Biochemist: The target is a DUF3168 domain-containing protein from Filomicrobium.

Target sequence: MEEAMIARLLADPGVAAYASTRIYPVSRPQGDQLPAVTLQRIDGGPTYSDDGETGLGNARVQIDTWAATYEVAKTLSRAVTASLSAFHGIAGGIDFQTILLNDARDFREAGGNQVEYLFRVSLDFNVWWRT

Starting minibinder: SEEERRLTRLREQLRTIIAEYLEELRNSSESPSEIGRRFKEKLEQLAEENISEEDLESEPFRKMYRLIRAAGEALGDFAEEIERR

All structures and outcomes here are computed predictions, unconfirmed by experiment.

Should the binder substitution E81D go into the affinity-maturation round?

Structural biologist: No; it is predicted to undermine binding. Aspartate keeps the negative charge in the binder's helix 4 but shortens its reach. Neither design docks convincingly, so contacts cannot explain the loss.

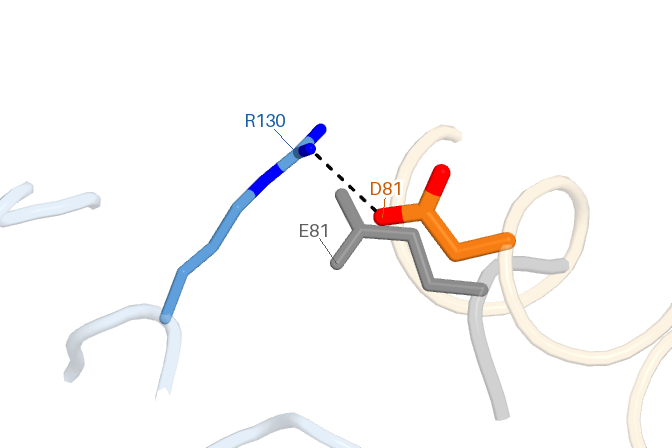
E81D, with the old binder laid onto the new pose, shows the old side chain in gray, the new in orange and target R130 in blue. Throughout, dashed lines are the polar contacts of just the one model drawn; the text goes by what most predictions agree on, which may be fewer bonds.

Biochemist: Tell me whether F78N affects how the binder binds the target.

Structural biologist: It seems to: predicted binding weakens. An aromatic ring in helix 4 becomes a small polar amide, but with no reliable placement for either design, the cause is unclear.

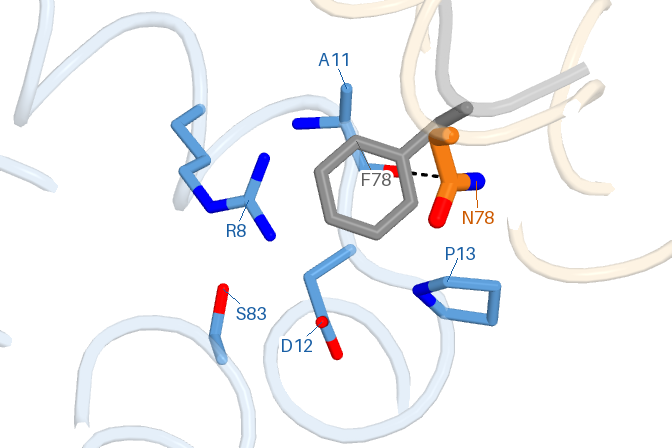
F78N is shown with target R8, A11, D12 and P13.

Biochemist: Does R15A undermine the starting design?

Structural biologist: Yes, in the prediction it does. Helix 1 loses a long, positive side chain, though the docking is again too uncertain to say why that matters. The starting design remains the running best.

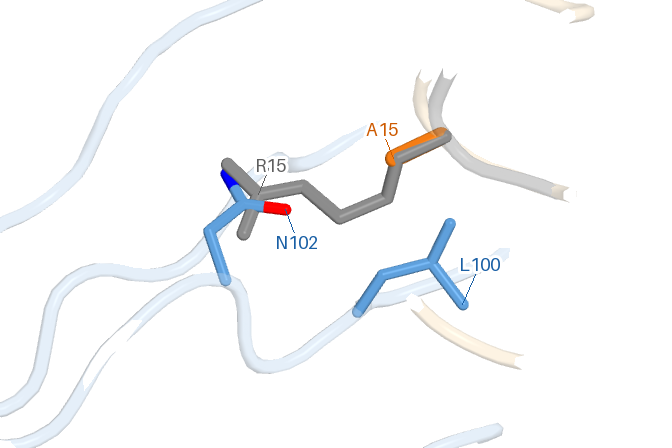
R15A is shown with target L100 and N102, the old binder laid onto the new pose.

Biochemist: Should A19K go into the maturation round?

Structural biologist: Yes; it is predicted to boost binding and is carried forward. The binder now takes a definite position, with K19 in helix 1 resting against T21 in a target loop. Lysine's long hydrocarbon stem may reach a surface that alanine cannot.

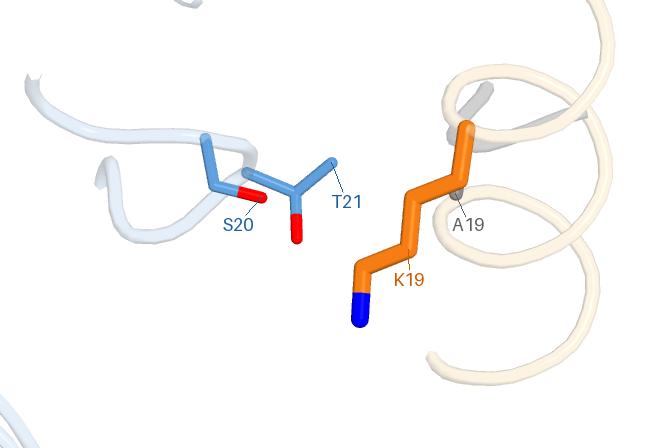
A19K is shown with target S20 and T21.

Biochemist: Tell me whether L22H affects binding.

Structural biologist: It seems to: predicted binding improves greatly, making this the running best. In helix 1, L22 lies against target P13 and A16. Histidine keeps both contacts, adds target A11 and hydrogen-bonds to the backbone of target L10. Its ring can pack while offering a polar nitrogen, which plausibly suits a nonpolar patch with accessible backbone. The gain comes even though binder R15 loses contact with target Y24.

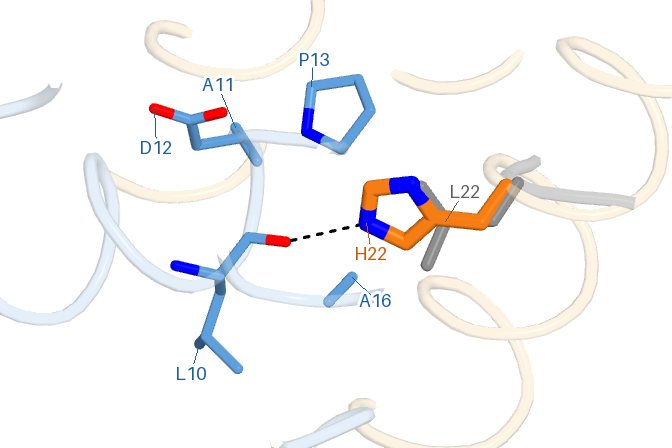
L22H is shown with target L10, A11, P13 and A16.

Biochemist: Does E81P undermine what the running best already does well?

Structural biologist: Yes, modelled binding weakens. Binder E81 forms a salt bridge with target R8, whereas proline makes no lasting contact and the binder docks differently. Proline removes the charge and tends to disrupt helices; either could contribute.

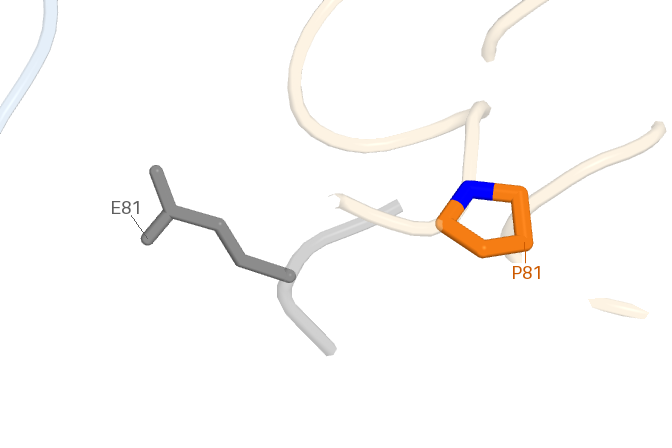
E81P is shown with the old binder laid onto the new pose and no target residue close enough to draw.

Biochemist: Should H22M go into the maturation round?

Structural biologist: No; it is predicted to undermine binding severely. Methionine cannot replace histidine's hydrogen bond to target L10, and the binder no longer has a dependable placement. A flexible hydrophobic chain seems insufficient here.

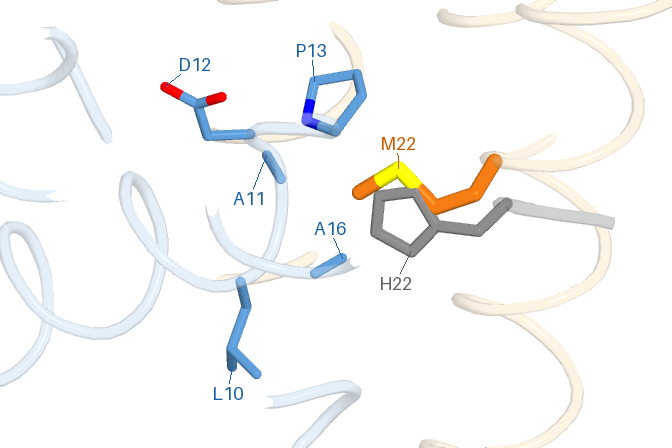
H22M is shown with target L10, A11, P13 and A16.

Biochemist: Tell me whether A70G affects binding.

Structural biologist: It seems to: computed binding weakens sharply. A70 in helix 4 only grazes target E3, A4 and A7, while glycine brushes target A7 and G92. The binder shifts, however, separating its A74 from target A7, its E81 from target R8 and its I82 from target P13. Alanine may steady the helix or set its spacing from the target.

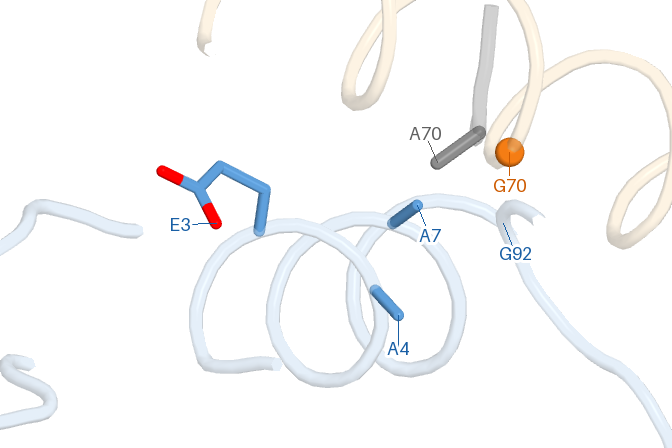
A70G is shown with target E3, A4, A7 and G92.

Biochemist: Does H22K undermine the running best?

Structural biologist: Yes, predicted binding is far weaker. Histidine's packing and backbone hydrogen bond give way to uncertain docking. Lysine can donate hydrogen bonds too, but its flexible, charged chain probably fits poorly among target A11, P13 and A16.

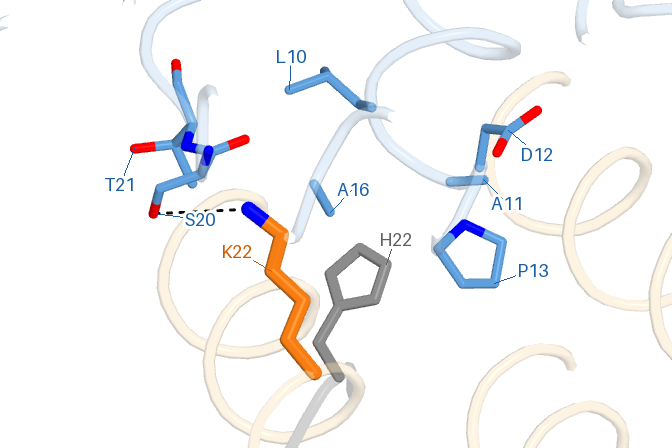
H22K is shown with target L10, A11, P13, A16 and T21.

Biochemist: Should F78V go into the maturation round?

Structural biologist: Yes; it is expected to boost binding, and it joins A19K and L22H in the running best. F78 in helix 4 contacts target R8, A11, D12 and P13. Valine touches only R8 and A11, but binder Y21 now reaches target A11 too. The smaller hydrophobic group may let its neighbours settle closer.

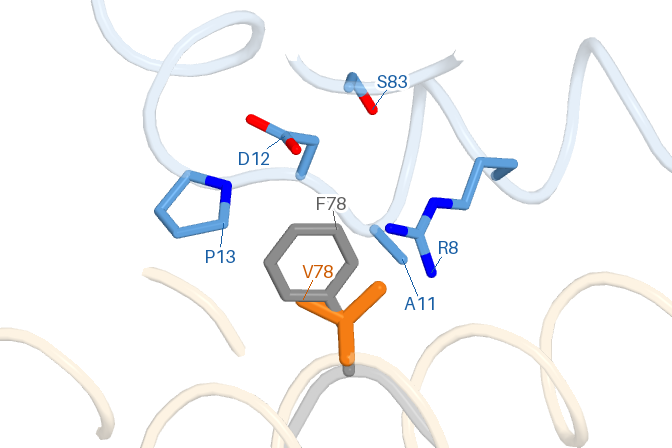
F78V is shown with target R8, A11, D12 and P13.

Biochemist: Tell me whether D77I affects binding.

Structural biologist: It seems to: predicted binding falls steeply. D77 in helix 4 only skims target I90, yet with isoleucine the binder cannot be placed reliably. That faint contact doesn't explain so large a loss, though the position may prefer a polar side chain.

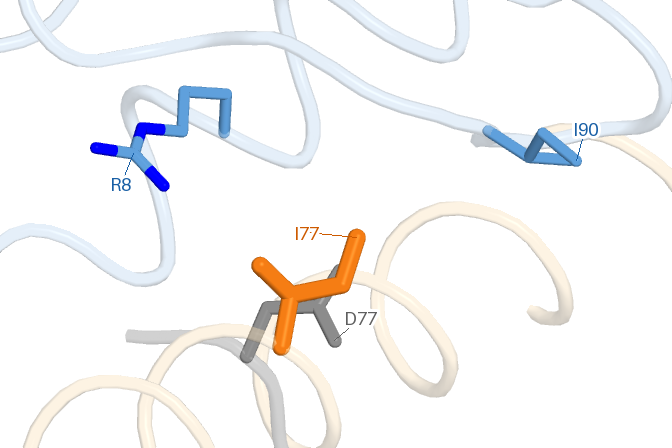
D77I is shown with target R8 and I90, the variant laid onto the earlier design's pose.

Biochemist: Does Q45K undermine the running best?

Structural biologist: No, it keeps pace in the prediction, though it isn't adopted. Neither glutamine nor lysine at this helix 2 position maintains contact with the target, which probably explains why the added charge matters little.

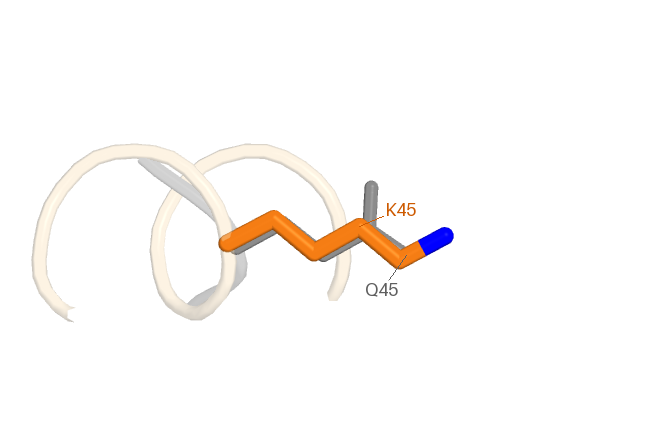
Q45K is shown with no target residue close enough to draw.

Biochemist: Should R66I go into the maturation round?

Structural biologist: It's optional; predicted binding is about the same, and the running best keeps arginine. R66 in helix 4 both lies against target E3 and forms a salt bridge with it. Isoleucine retains only the packing, and binder Y21 loses contact with target A11. That salt bridge therefore looks dispensable.

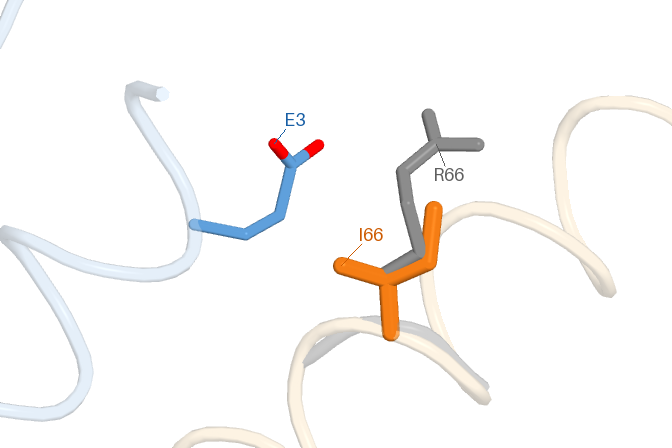
R66I is shown with target E3.

Biochemist: Tell me whether K63R affects binding.

Structural biologist: It doesn't appear to in the prediction, so K63 stays. Both side chains are positive, and from this spot in helix 4 each makes only glancing contact with target E3.

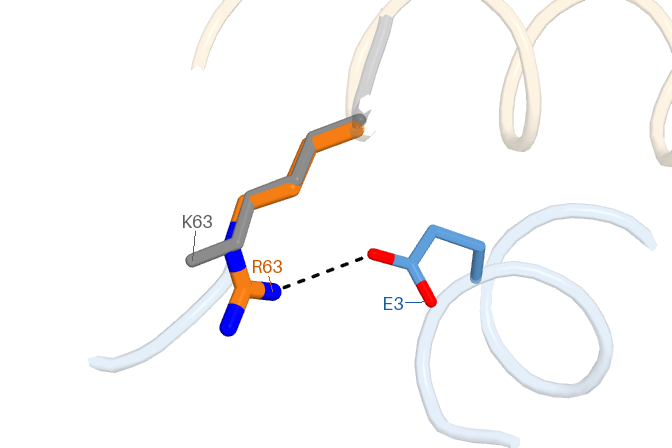
K63R is shown with target E3.

Biochemist: Does H22Y undermine what the running best does well?

Structural biologist: Yes, modelled binding is much weaker. Tyrosine keeps histidine's packing partners and hydrogen-bonds to the backbone of target A11 and D12 as well as L10. Elsewhere, binder K63 gains packing with target E3, binder V78 trades target R8 for P13, and binder Y21 loses target A11. These contacts don't readily explain the drop. Perhaps the larger ring disturbs the surrounding fit despite its extra hydrogen bonds.

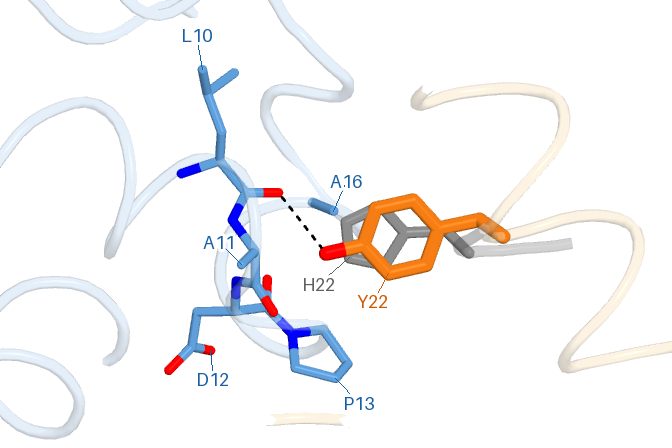
H22Y is shown with target L10, A11, D12, P13 and A16.

Biochemist: Should H22A go into the maturation round?

Structural biologist: No; it is predicted to undermine binding heavily, and the docking becomes uncertain. A methyl group cannot hydrogen-bond to target L10 and is probably too small to span target A11, P13 and A16 as histidine does.

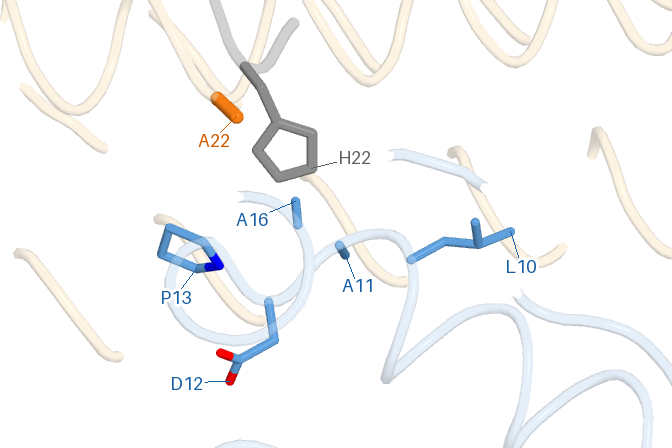
H22A is shown with target L10, A11, P13 and A16.

Biochemist: Tell me whether D77Q affects binding.

Structural biologist: It doesn't appear to; computed binding holds level, and D77 stays. Where aspartate only brushes target I90, the longer glutamine hydrogen-bonds to its backbone, without evident benefit. Taken with D77I, this suggests that the charge is unnecessary, while polarity or shape may matter.

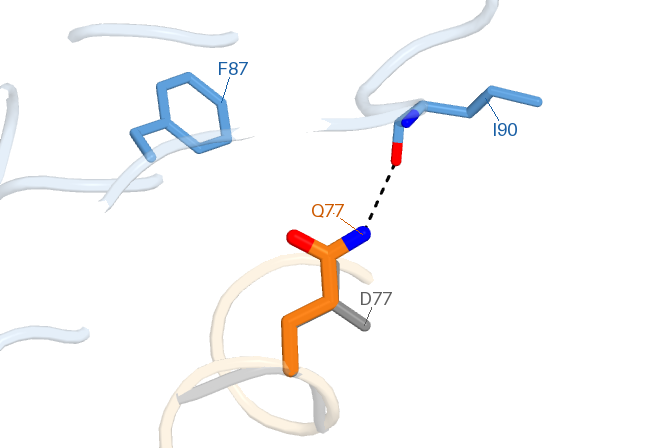
D77Q is shown with target F87 and I90.

Biochemist: Does E73L undermine the running best?

Structural biologist: No, it is predicted to keep pace, but isn't carried forward. E73 in helix 4 hydrogen-bonds to the backbone of G92 in a target loop, and leucine leans against that residue instead. Packing may make up for the lost bond.

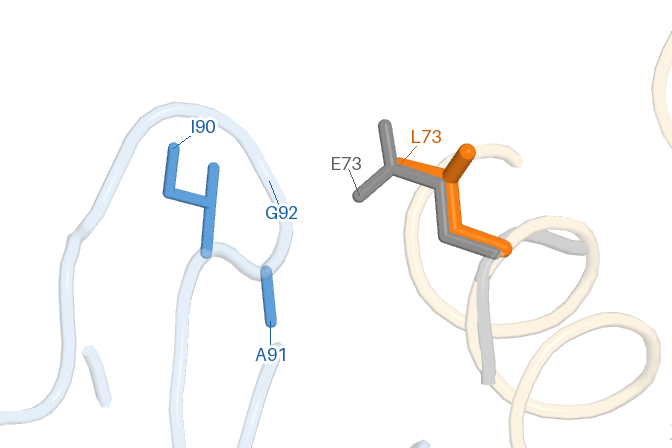
E73L is shown with target I90, A91 and G92.

Biochemist: Should R66Y go into the maturation round?

Structural biologist: It's optional; predicted binding hardly changes, so R66 remains. Tyrosine still lies against target E3 and exchanges the salt bridge for a hydrogen bond to the backbone of target G92. Arginine, isoleucine and tyrosine all pack against E3, which may be all this position needs.

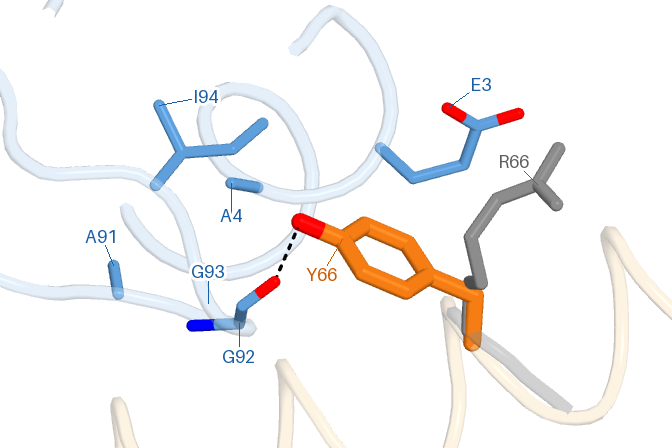
R66Y is shown with target E3, A4, A91 and G92.

Biochemist: Which design comes out best overall?

Structural biologist: The one carrying A19K/L22H/F78V, which has a confidently modelled interface and is predicted to bind far better than the start.

Its sequence is: SEEERRLTRLREQLRTIIKEYHEELRNSSESPSEIGRRFKEKLEQLAEENISEEDLESEPFRKMYRLIRAAGEALGDVAEEIERR

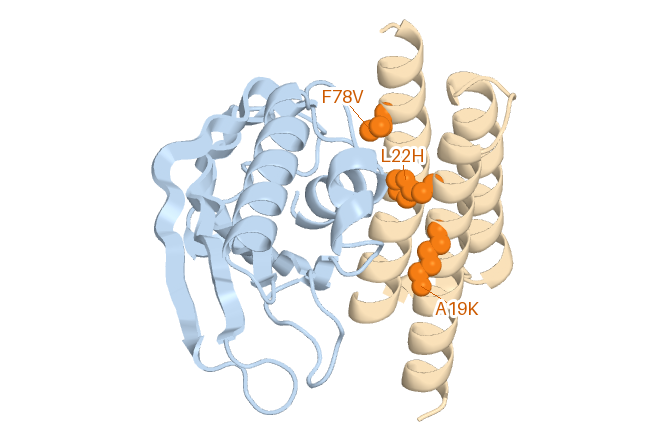
The whole final complex shows the target in pale blue and the binder in pale orange, with the A19K/L22H/F78V side chains as orange spheres.

Biochemist: So what does this target want from a binder?

Structural biologist: The predictions favor binder helices 1 and 4 covering the target's helical surface from E3 to A16 and reaching the nearby loops. In helix 1, the clearest preference is histidine at 22, which combines compact packing with a hydrogen bond to the backbone of target L10. Binder K19 does better than alanine and joins R15 and I18 around target T21.

In helix 4, they favor valine over phenylalanine at 78, against target R8 and A11, along with alanine at 70 and glutamate at 81 to pair with target R8. Binder L67, A74, L75 and I82 supply nonpolar packing, though no trial tests them. There is more latitude at 66, where each sizeable side chain tried does about as well, and at 73, which accepts glutamate or leucine.

The predictions argue against leucine, methionine, lysine, tyrosine or alanine at binder position 22, glycine at 70, isoleucine at 77 and proline at 81. R15A, F78N and E81D also fare worse, although they are tried only in the uncertainly docked starting design. Extra hydrogen bonds alone bring no assured gain: the predictions favor side chains whose size and polarity appear to let both helices sit well against the target.